Shaping a nanobody to the surface of a DUF2479 protein

The surface covered by the binder is a stretch of strands and adjoining loops on a DUF2479 domain-containing protein from Bacillaceae. Nonpolar side chains lie there among charged and polar ones, with backbone groups available for hydrogen bonding. The binder is a nanobody of 125 residues.

Target sequence: MSEIKAGDNGTVLELLIRDKGAIVPLNGAIVDAVIKNGARRFVKQAVRIVDPANGICETLLTREDLANSGRYQIQGVVKYPSDGDKDFASDVVYFQVGYRI

Starting nanobody: EVQLVESGGGLVQPGGSLRLSCAASGVTSSTNAMGWFRQAPGKGREFVATHYLFYGSGRTNYADSVKGRFTISRDNAGNSVYLQMNSLRAEDTAVYYCLFALYNKRPGEGSKYYWGQGTQVTVSS

Predicted starting complex, target first:
């Protein structure tokens, strides 16, 4: 679980999108990943849908994204363009970023 | 500002083929999504296919009703998306809309999506 280290570049993060514990189907969806680490917040826009029926998508984390060690929060913002401008936020999940010596 | 220009619609017999094109201008992102949605008379707009660009690599997603018959593709520059529609059926009759999802104007904000004007596809005996 702790294979990510601060300053790593090019880490592909796979996300399982859930809302209230249930898998969110991503057919026809556009998903943004909102990430927090302490007070720092950033967004990975239009993440790649890998397995839409099972709620699986992925994003790439850069060295700047992973600048700090510690606990990161991640949440998907899911949009279905067929439903106008409606969106919703997924359950929050966490991942750890270790120290780089 | 993203601008989308669609083309390729028309009238075709059942079992026939059409190729839709959508050209995007103002696209500069290494990650984005382009796709096709359609709206039949008296129905809501429904998902057809998307192409997710991810640092030079693509992945596609299709509605169940079109799998095996429709193929979405993108040109080398990533500025145009195509929909090859084979084995067309009467139920494919609709206005087909191009969608582009991109947001890199403000790093802390989520993506926005843009629609084309639509192109009519009619499948008739």

Numbering runs sequentially along each chain and follows no antibody scheme. Every structure and binding outcome here is computed, with no measured affinity behind it.

At the start, the nanobody's CDR2 loop lies around the target's Arg48 and Leu60, while CDR3 reaches Asp32, Gln45 and Lys79. Framework residues join CDR3 around the target's Pro81. Each design makes one or two swaps in the reference, the best nanobody so far, and is compared with it.

1. R59L, in CDR2, is predicted to leave binding about the same. The binder's Arg59 rests against the target's Arg48 and Val50, placing two positive charges close together. Leucine keeps both contacts and removes that pairing, but with no evident benefit, so the starting nanobody remains the reference.

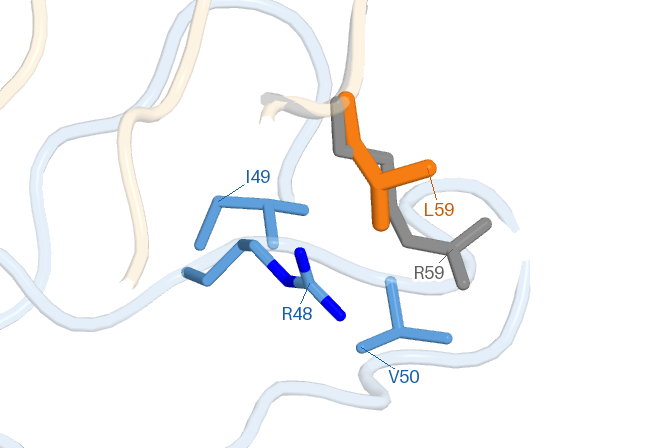
R59L beside the target's Arg48, Ile49 and Val50, with the old side chain gray, the new one orange and target residues blue. The close-ups each come from a single predicted structure, whose polar contacts are dashed; the text counts only contacts that most of the models share.

2. S57E in CDR2 and L99Y in CDR3 together are predicted to weaken binding greatly. In the reference, Ser57 hydrogen-bonds to the target's Arg48, and Leu99 lies against its Pro81. Glutamate might seem a natural partner for arginine, but both replacements are larger and may not fit. The complex cannot be modelled reliably, and neither swap is kept.

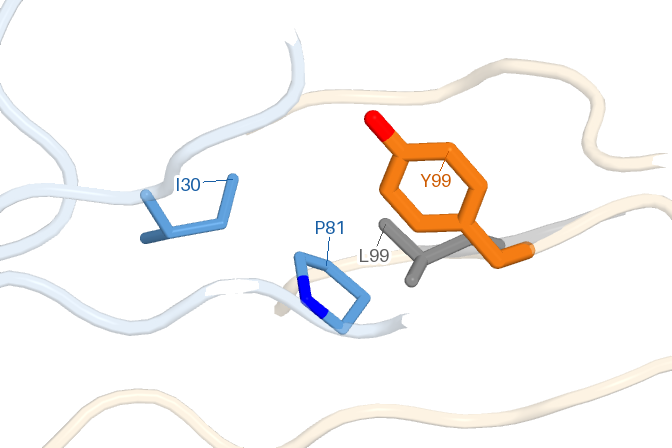
L99Y with the target's Ile30 and Pro81.

3. Pairing N32Y in CDR1 with Y52I in CDR2 is also predicted to weaken binding greatly. The binder's Asn32 only grazes the target's Ala46, whereas Tyr52 hydrogen-bonds to the backbone of Ala29 and lies against Arg48 and Ile49. Isoleucine cannot make that side-chain bond, a plausible cost, although the added bulk at 32 could also matter. No dependable pose emerges, and the pair is dropped.

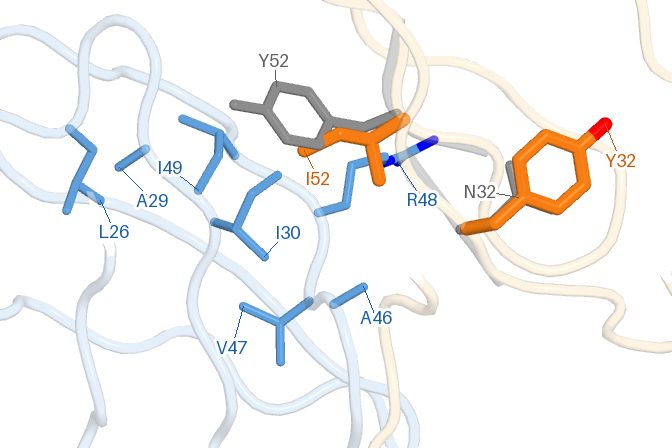
Y52I and N32Y, laid onto the earlier design's pose, near the target's Ala29, Ala46, Arg48 and Ile49.

4. With Y103F and S111G, both in CDR3, binding is predicted to weaken sharply. The binder's Tyr103 leans on the target's Gln45. Its Ser111 hydrogen-bonds to the target's Asp32 and Lys79 through its backbone, and to Asp32 through its hydroxyl. Glycine removes that hydroxyl and may loosen the loop, but the binding position is uncertain and the swaps cannot be judged separately. Both are discarded.

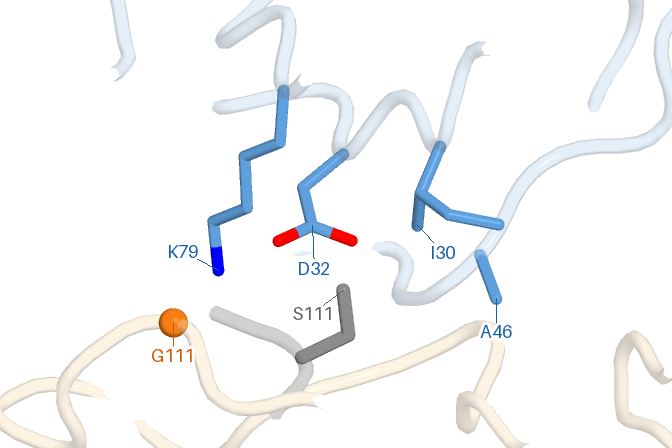
S111G, laid onto the earlier design's pose, with the target's Ile30, Asp32, Ala46 and Lys79.

5. The CDR3 swaps Y103L and G110S are predicted to weaken binding severely. Leucine replaces the ring that meets the target's Gln45, and serine adds a polar group where glycine brushes the target's Asp32, Val43, Gln45 and Lys79. Without a trustworthy model of the complex, the cause is unclear. The reference stands.

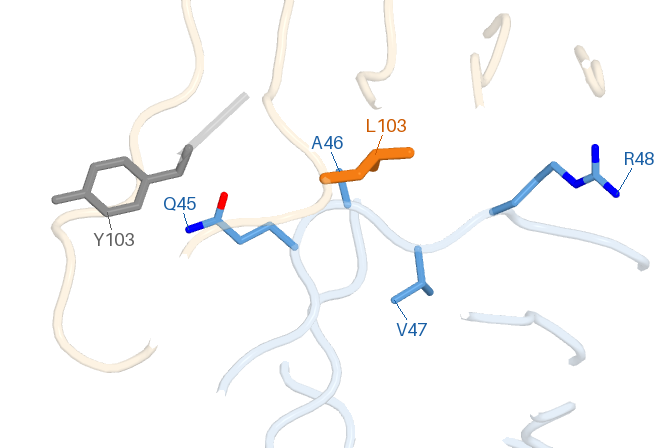
Y103L, laid onto the earlier design's pose, near the target's Gln45, Ala46, Val47 and Arg48.

6. A large predicted weakening of binding follows Y55G in CDR2 with L99P in CDR3. Glycine removes the ring that covers the target's Leu60, while proline replaces the leucine against its Pro81 and restricts the binder's backbone. Either could explain why the design finds no reliable placement, and it is set aside.

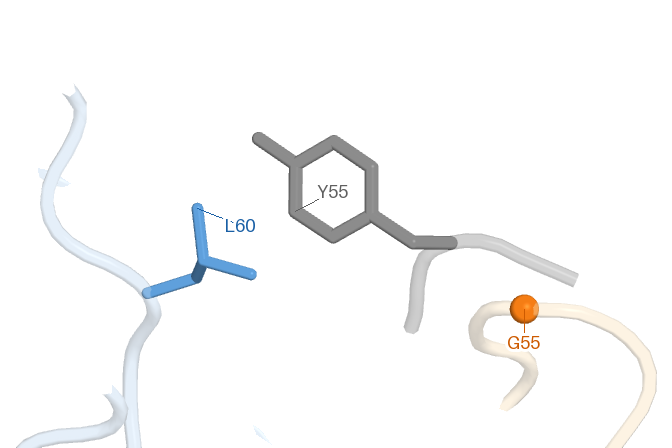
Y55G, laid onto the earlier design's pose, beside the target's Leu60.

7. S57G and S111A are jointly predicted to weaken binding greatly. Each removes a serine hydroxyl, one bonded to the target's Arg48 and the other to its Asp32. These bonds may help position the two loops, though the model is too uncertain to show it. Both serines stay.

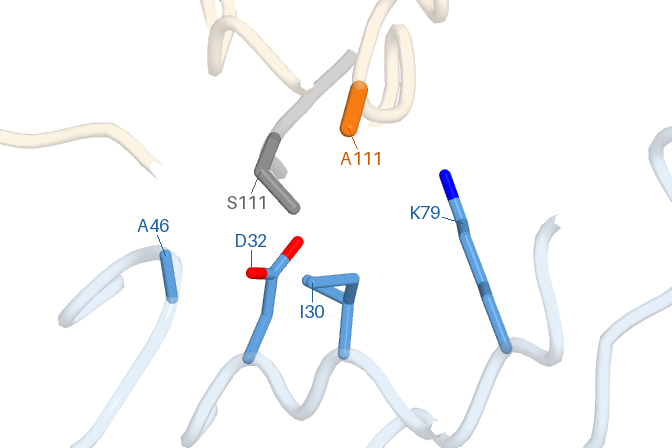
S111A with the target's Ile30, Asp32, Ala46 and Lys79.

8. S111D alone is predicted to weaken binding drastically. No credible pose results, but the earlier contacts suggest a reason: a hydroxyl that can donate a hydrogen bond to the target's Asp32 becomes a carboxylate that would repel it. Glycine and alanine at 111 also lack this donor. The reference is unchanged.

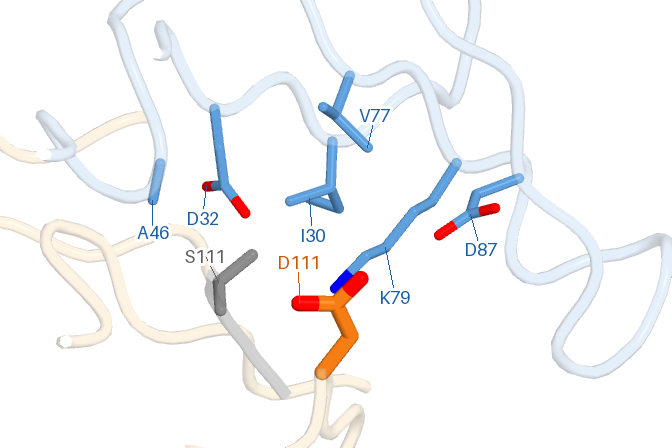
S111D, laid onto the earlier design's pose, near the target's Asp32, Val77, Lys79 and Asp87.

9. G110M, in CDR3, is predicted to strengthen binding. Where glycine only skims the surface, methionine settles against the target's Asp32, Val34, Val43 and Val77. Its long, flexible side chain probably covers nonpolar surface that neither glycine nor the serine of design 5 can reach. This design becomes the reference.

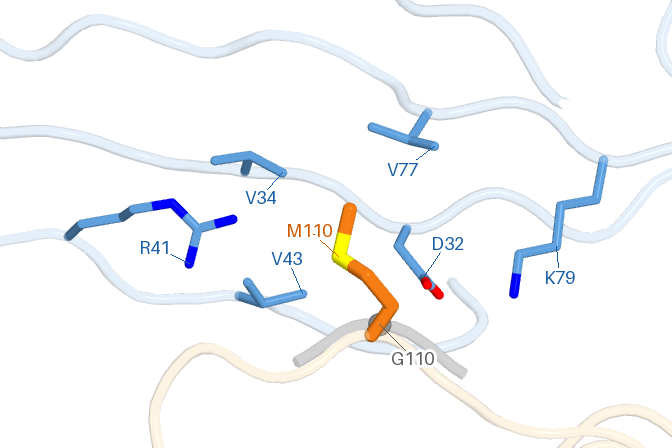
G110M among the target's Asp32, Val34, Arg41, Val43, Val77 and Lys79.

10. Nearby, G108L is predicted to weaken binding. The backbone of the binder's Gly108 hydrogen-bonds to the target's Arg41; leucine loses that bond and only grazes Arg41, Phe42 and Val43. Elsewhere, the binder's Asn61 gains a bond to the target's Asn27, but Arg59 loses one to the Val50 backbone and Tyr113 loses contact with Lys79. The loop may need glycine's freedom here, and Gly108 is retained.

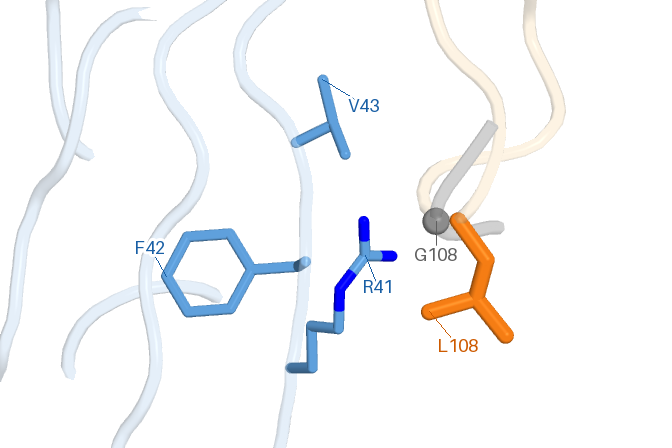
G108L beside the target's Arg41, Phe42 and Val43.

11. T50L in CDR2, combined with Y103K in CDR3, is predicted to strengthen binding. Leucine sits firmly against the target's Gly28, which threonine only brushes. Lysine makes less contact with the target's Gln45 than tyrosine does, and the binder's Ala101 loses contact with Ile30. Closer packing over Gly28 is a plausible gain, but neither swap is tested alone. Both enter the reference.

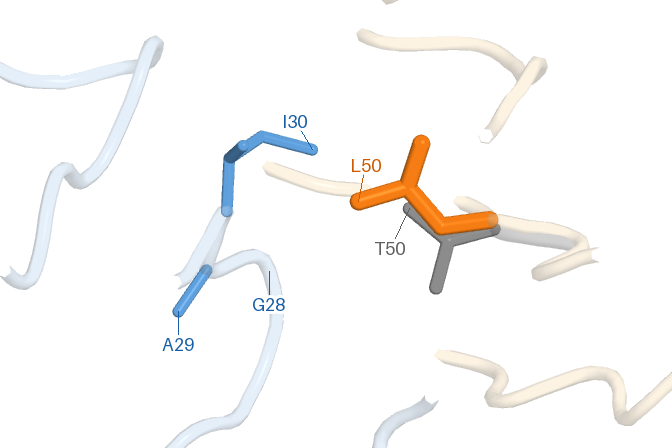
T50L with the target's Gly28, Ala29 and Ile30.

12. For N104V with Y113F, both in CDR3, the prediction is weaker binding. Valine preserves the backbone bond from position 104 to the target's Gln45. Phenylalanine keeps tyrosine's contacts with the target's Lys79 and Pro81 and adds Ile30, but cannot bond to the Gly84 backbone. The binder's Ser111 also loses its bond to Lys79. New framework bonds to the target's Ser82 and contact between Leu50 and Ile30 apparently fail to compensate, so the pair is dropped.

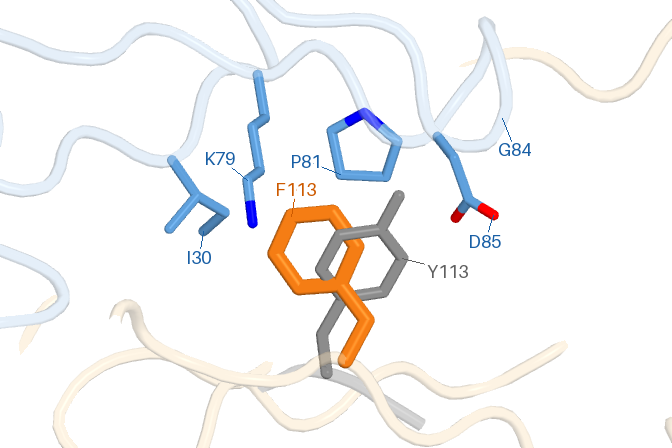
Y113F with the target's Ile30, Lys79, Pro81, Gly84 and Asp85.

13. Y52P with Y113F is predicted to weaken binding as well. Phe113 again lacks the bond to the target's Gly84. Proline makes no lasting target contact, giving up Tyr52's hold on Ala29, Arg48 and Ile49, and the binder's Phe54 loses the target's Val12, Arg48 and Glu58. Tyr52 may therefore support the rest of CDR2, although either swap could contribute to the decline. Neither is kept.

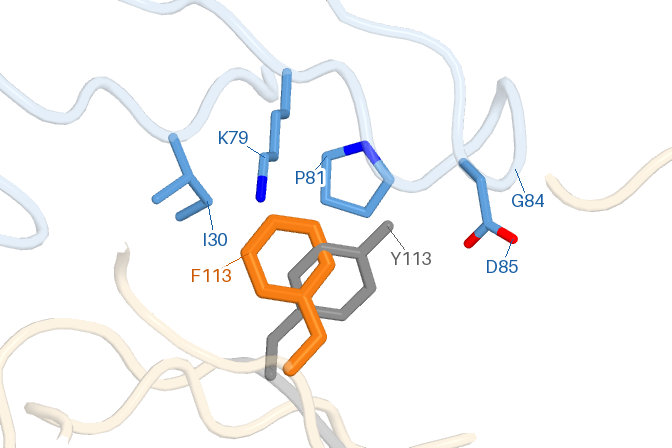
Y113F, in the design also carrying Y52P, near the target's Ile30, Lys79, Pro81, Gly84 and Asp85.

14. N104D and E109F, in CDR3, make little difference to predicted binding. Both positions bond to the target's Gln45 through their backbones before and after the swaps, which probably explains the tolerance for such different side chains. The binder's Lys103 also gains firmer contact with Gln45, but the reference stays as it is.

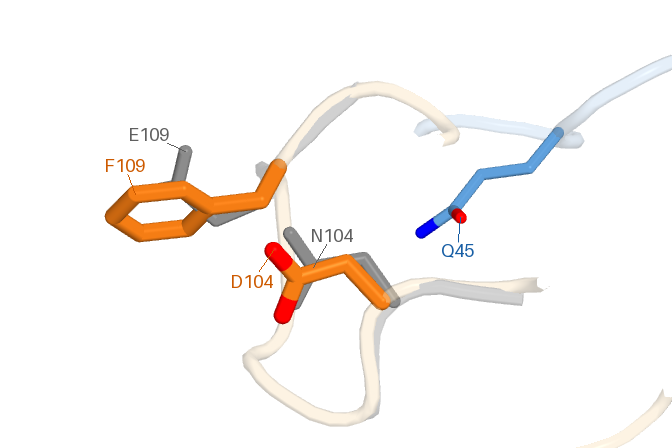
E109F and N104D beside the target's Gln45.

15. Y52S together with Y113T is predicted to weaken binding greatly. Both replacements keep a hydroxyl, but on side chains probably too short to reach the target's backbone at Ala29 and Gly84. The rings that cover its Arg48 and Pro81 are also gone. The pose is unreliable, and the design is discarded.

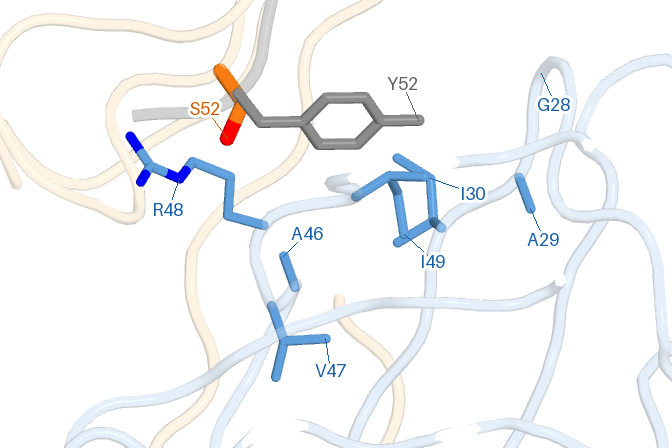
Y52S, laid onto the earlier design's pose, near the target's Ala29, Ile30, Arg48 and Ile49.

16. Y52D with Y113A likewise brings a large predicted weakening of binding, and no dependable complex. The same rings and hydroxyls are lost, and any attraction between aspartate and the target's Arg48 appears insufficient to replace them. Both tyrosines remain in the reference.

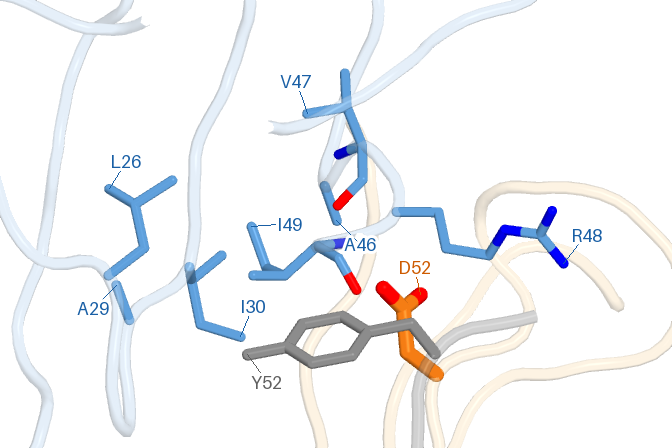
Y52D, laid onto the earlier design's pose, near the target's Ala29, Ile30, Arg48 and Ile49.

17. R59L, now made in the current reference, is predicted to leave binding essentially unchanged. Leucine removes the positive charge beside the target's Arg48 and still lies against that residue, but this time loses Val50. As in design 1, relieving the like-charge pairing is not enough, and the swap is not adopted.

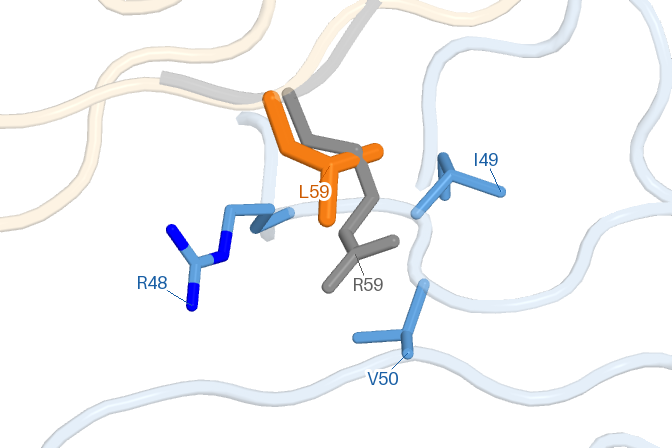
R59L in the updated reference, with the target's Arg48, Ile49 and Val50.

18. On its own, Y113N is predicted to weaken binding. Asparagine only brushes the target's Ile30, Lys79 and Pro81, and the bond to Gly84 disappears. Although the binder's Lys103 engages the target's Gln45 more closely, its Asn32 loses Gln45 and Ala46, and Phe54 loses Val12. Taken with the other swaps at 113, this suggests that both ring and hydroxyl are useful. Tyr113 stays.

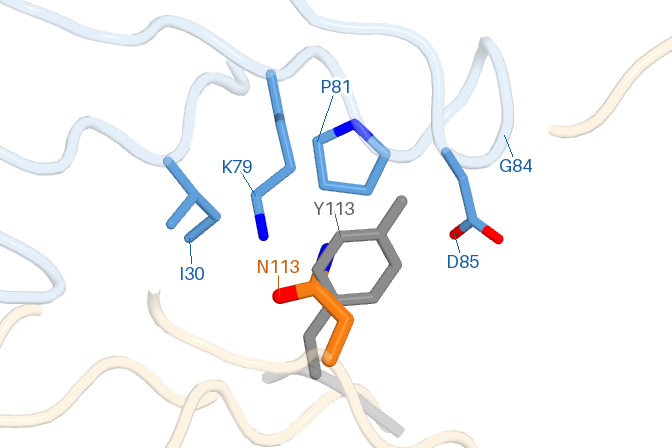
Y113N with the target's Ile30, Lys79, Pro81, Gly84 and Asp85.

19. F54M with R59L, both in CDR2, is predicted to strengthen binding. Methionine meets the same target residues as phenylalanine: Val12, Arg48, Glu58, Thr59 and Leu60. Leu59 rests on Arg48 without the like charge, and the binder's Ser57 gains a backbone bond to that arginine. Since R59L alone changes little, the gain probably involves Met54, alone or in concert with Leu59; its flexibility may let the loop settle better. Both swaps are kept.

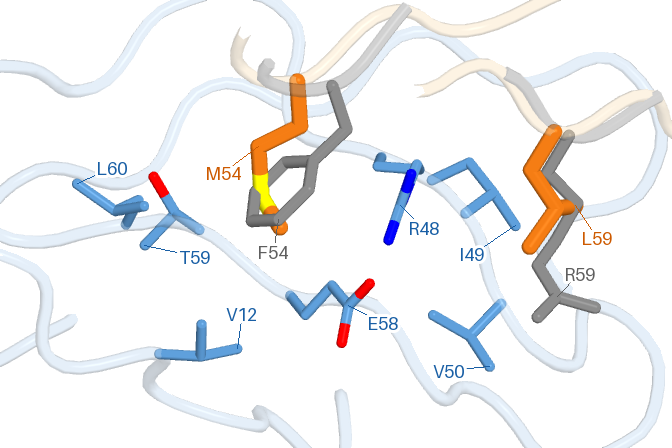
F54M and R59L with the target's Val12, Arg48, Ile49, Val50, Glu58, Thr59 and Leu60.

Design 19 is the best overall. It carries T50L, F54M, R59L, Y103K and G110M, has a confidently modelled interface, and is predicted to bind much more strongly than the starting nanobody.

Final nanobody: EVQLVESGGGLVQPGGSLRLSCAASGVTSSTNAMGWFRQAPGKGREFVALHYLMYGSGLTNYADSVKGRFTISRDNAGNSVYLQMNSLRAEDTAVYYCLFALKNKRPGEMSKYYWGQGTQVTVSS

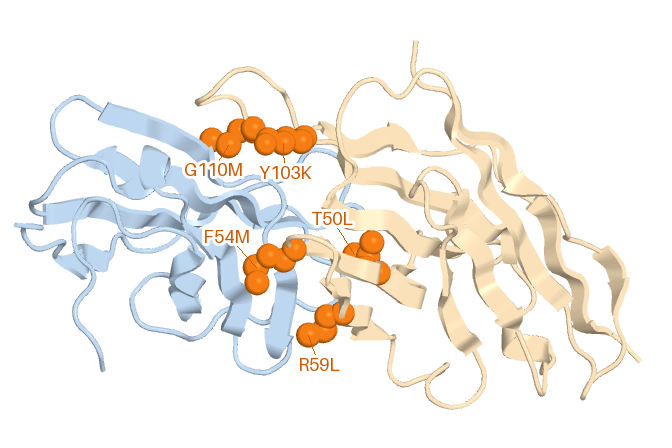
The whole final complex, with the target pale blue, the binder pale orange and side chains that differ from the start as orange spheres.

The predictions favor a binder that adds nonpolar packing while preserving its hydrogen bonds. In CDR3, they favor methionine at 110 over the target's Val34 and Val77, serine at 111 against Asp32, glycine at 108 by Arg41, and tyrosine at 113 spanning Lys79, Pro81 and Gly84. Positions 104 and 109 hold the target's Gln45 through their backbones and appear more tolerant.

In CDR2, the favored arrangement surrounds the target's Arg48 with Tyr52, Met54, Ser57 and Leu59, with Leu50 over its Gly28 and Tyr55 over its Leu60. The binder's Phe37, Leu99 and Trp115 enclose the target's Pro81. Support for the CDR2 choices and for Leu99 comes from paired swaps, so their individual worth is less certain.

The clearest things to avoid, according to the predictions, are a negative charge at 111, a bulky residue such as leucine at 108, and a short side chain at 113. Replacing Tyr52 also looks risky, since every design that does so is predicted to bind more weakly.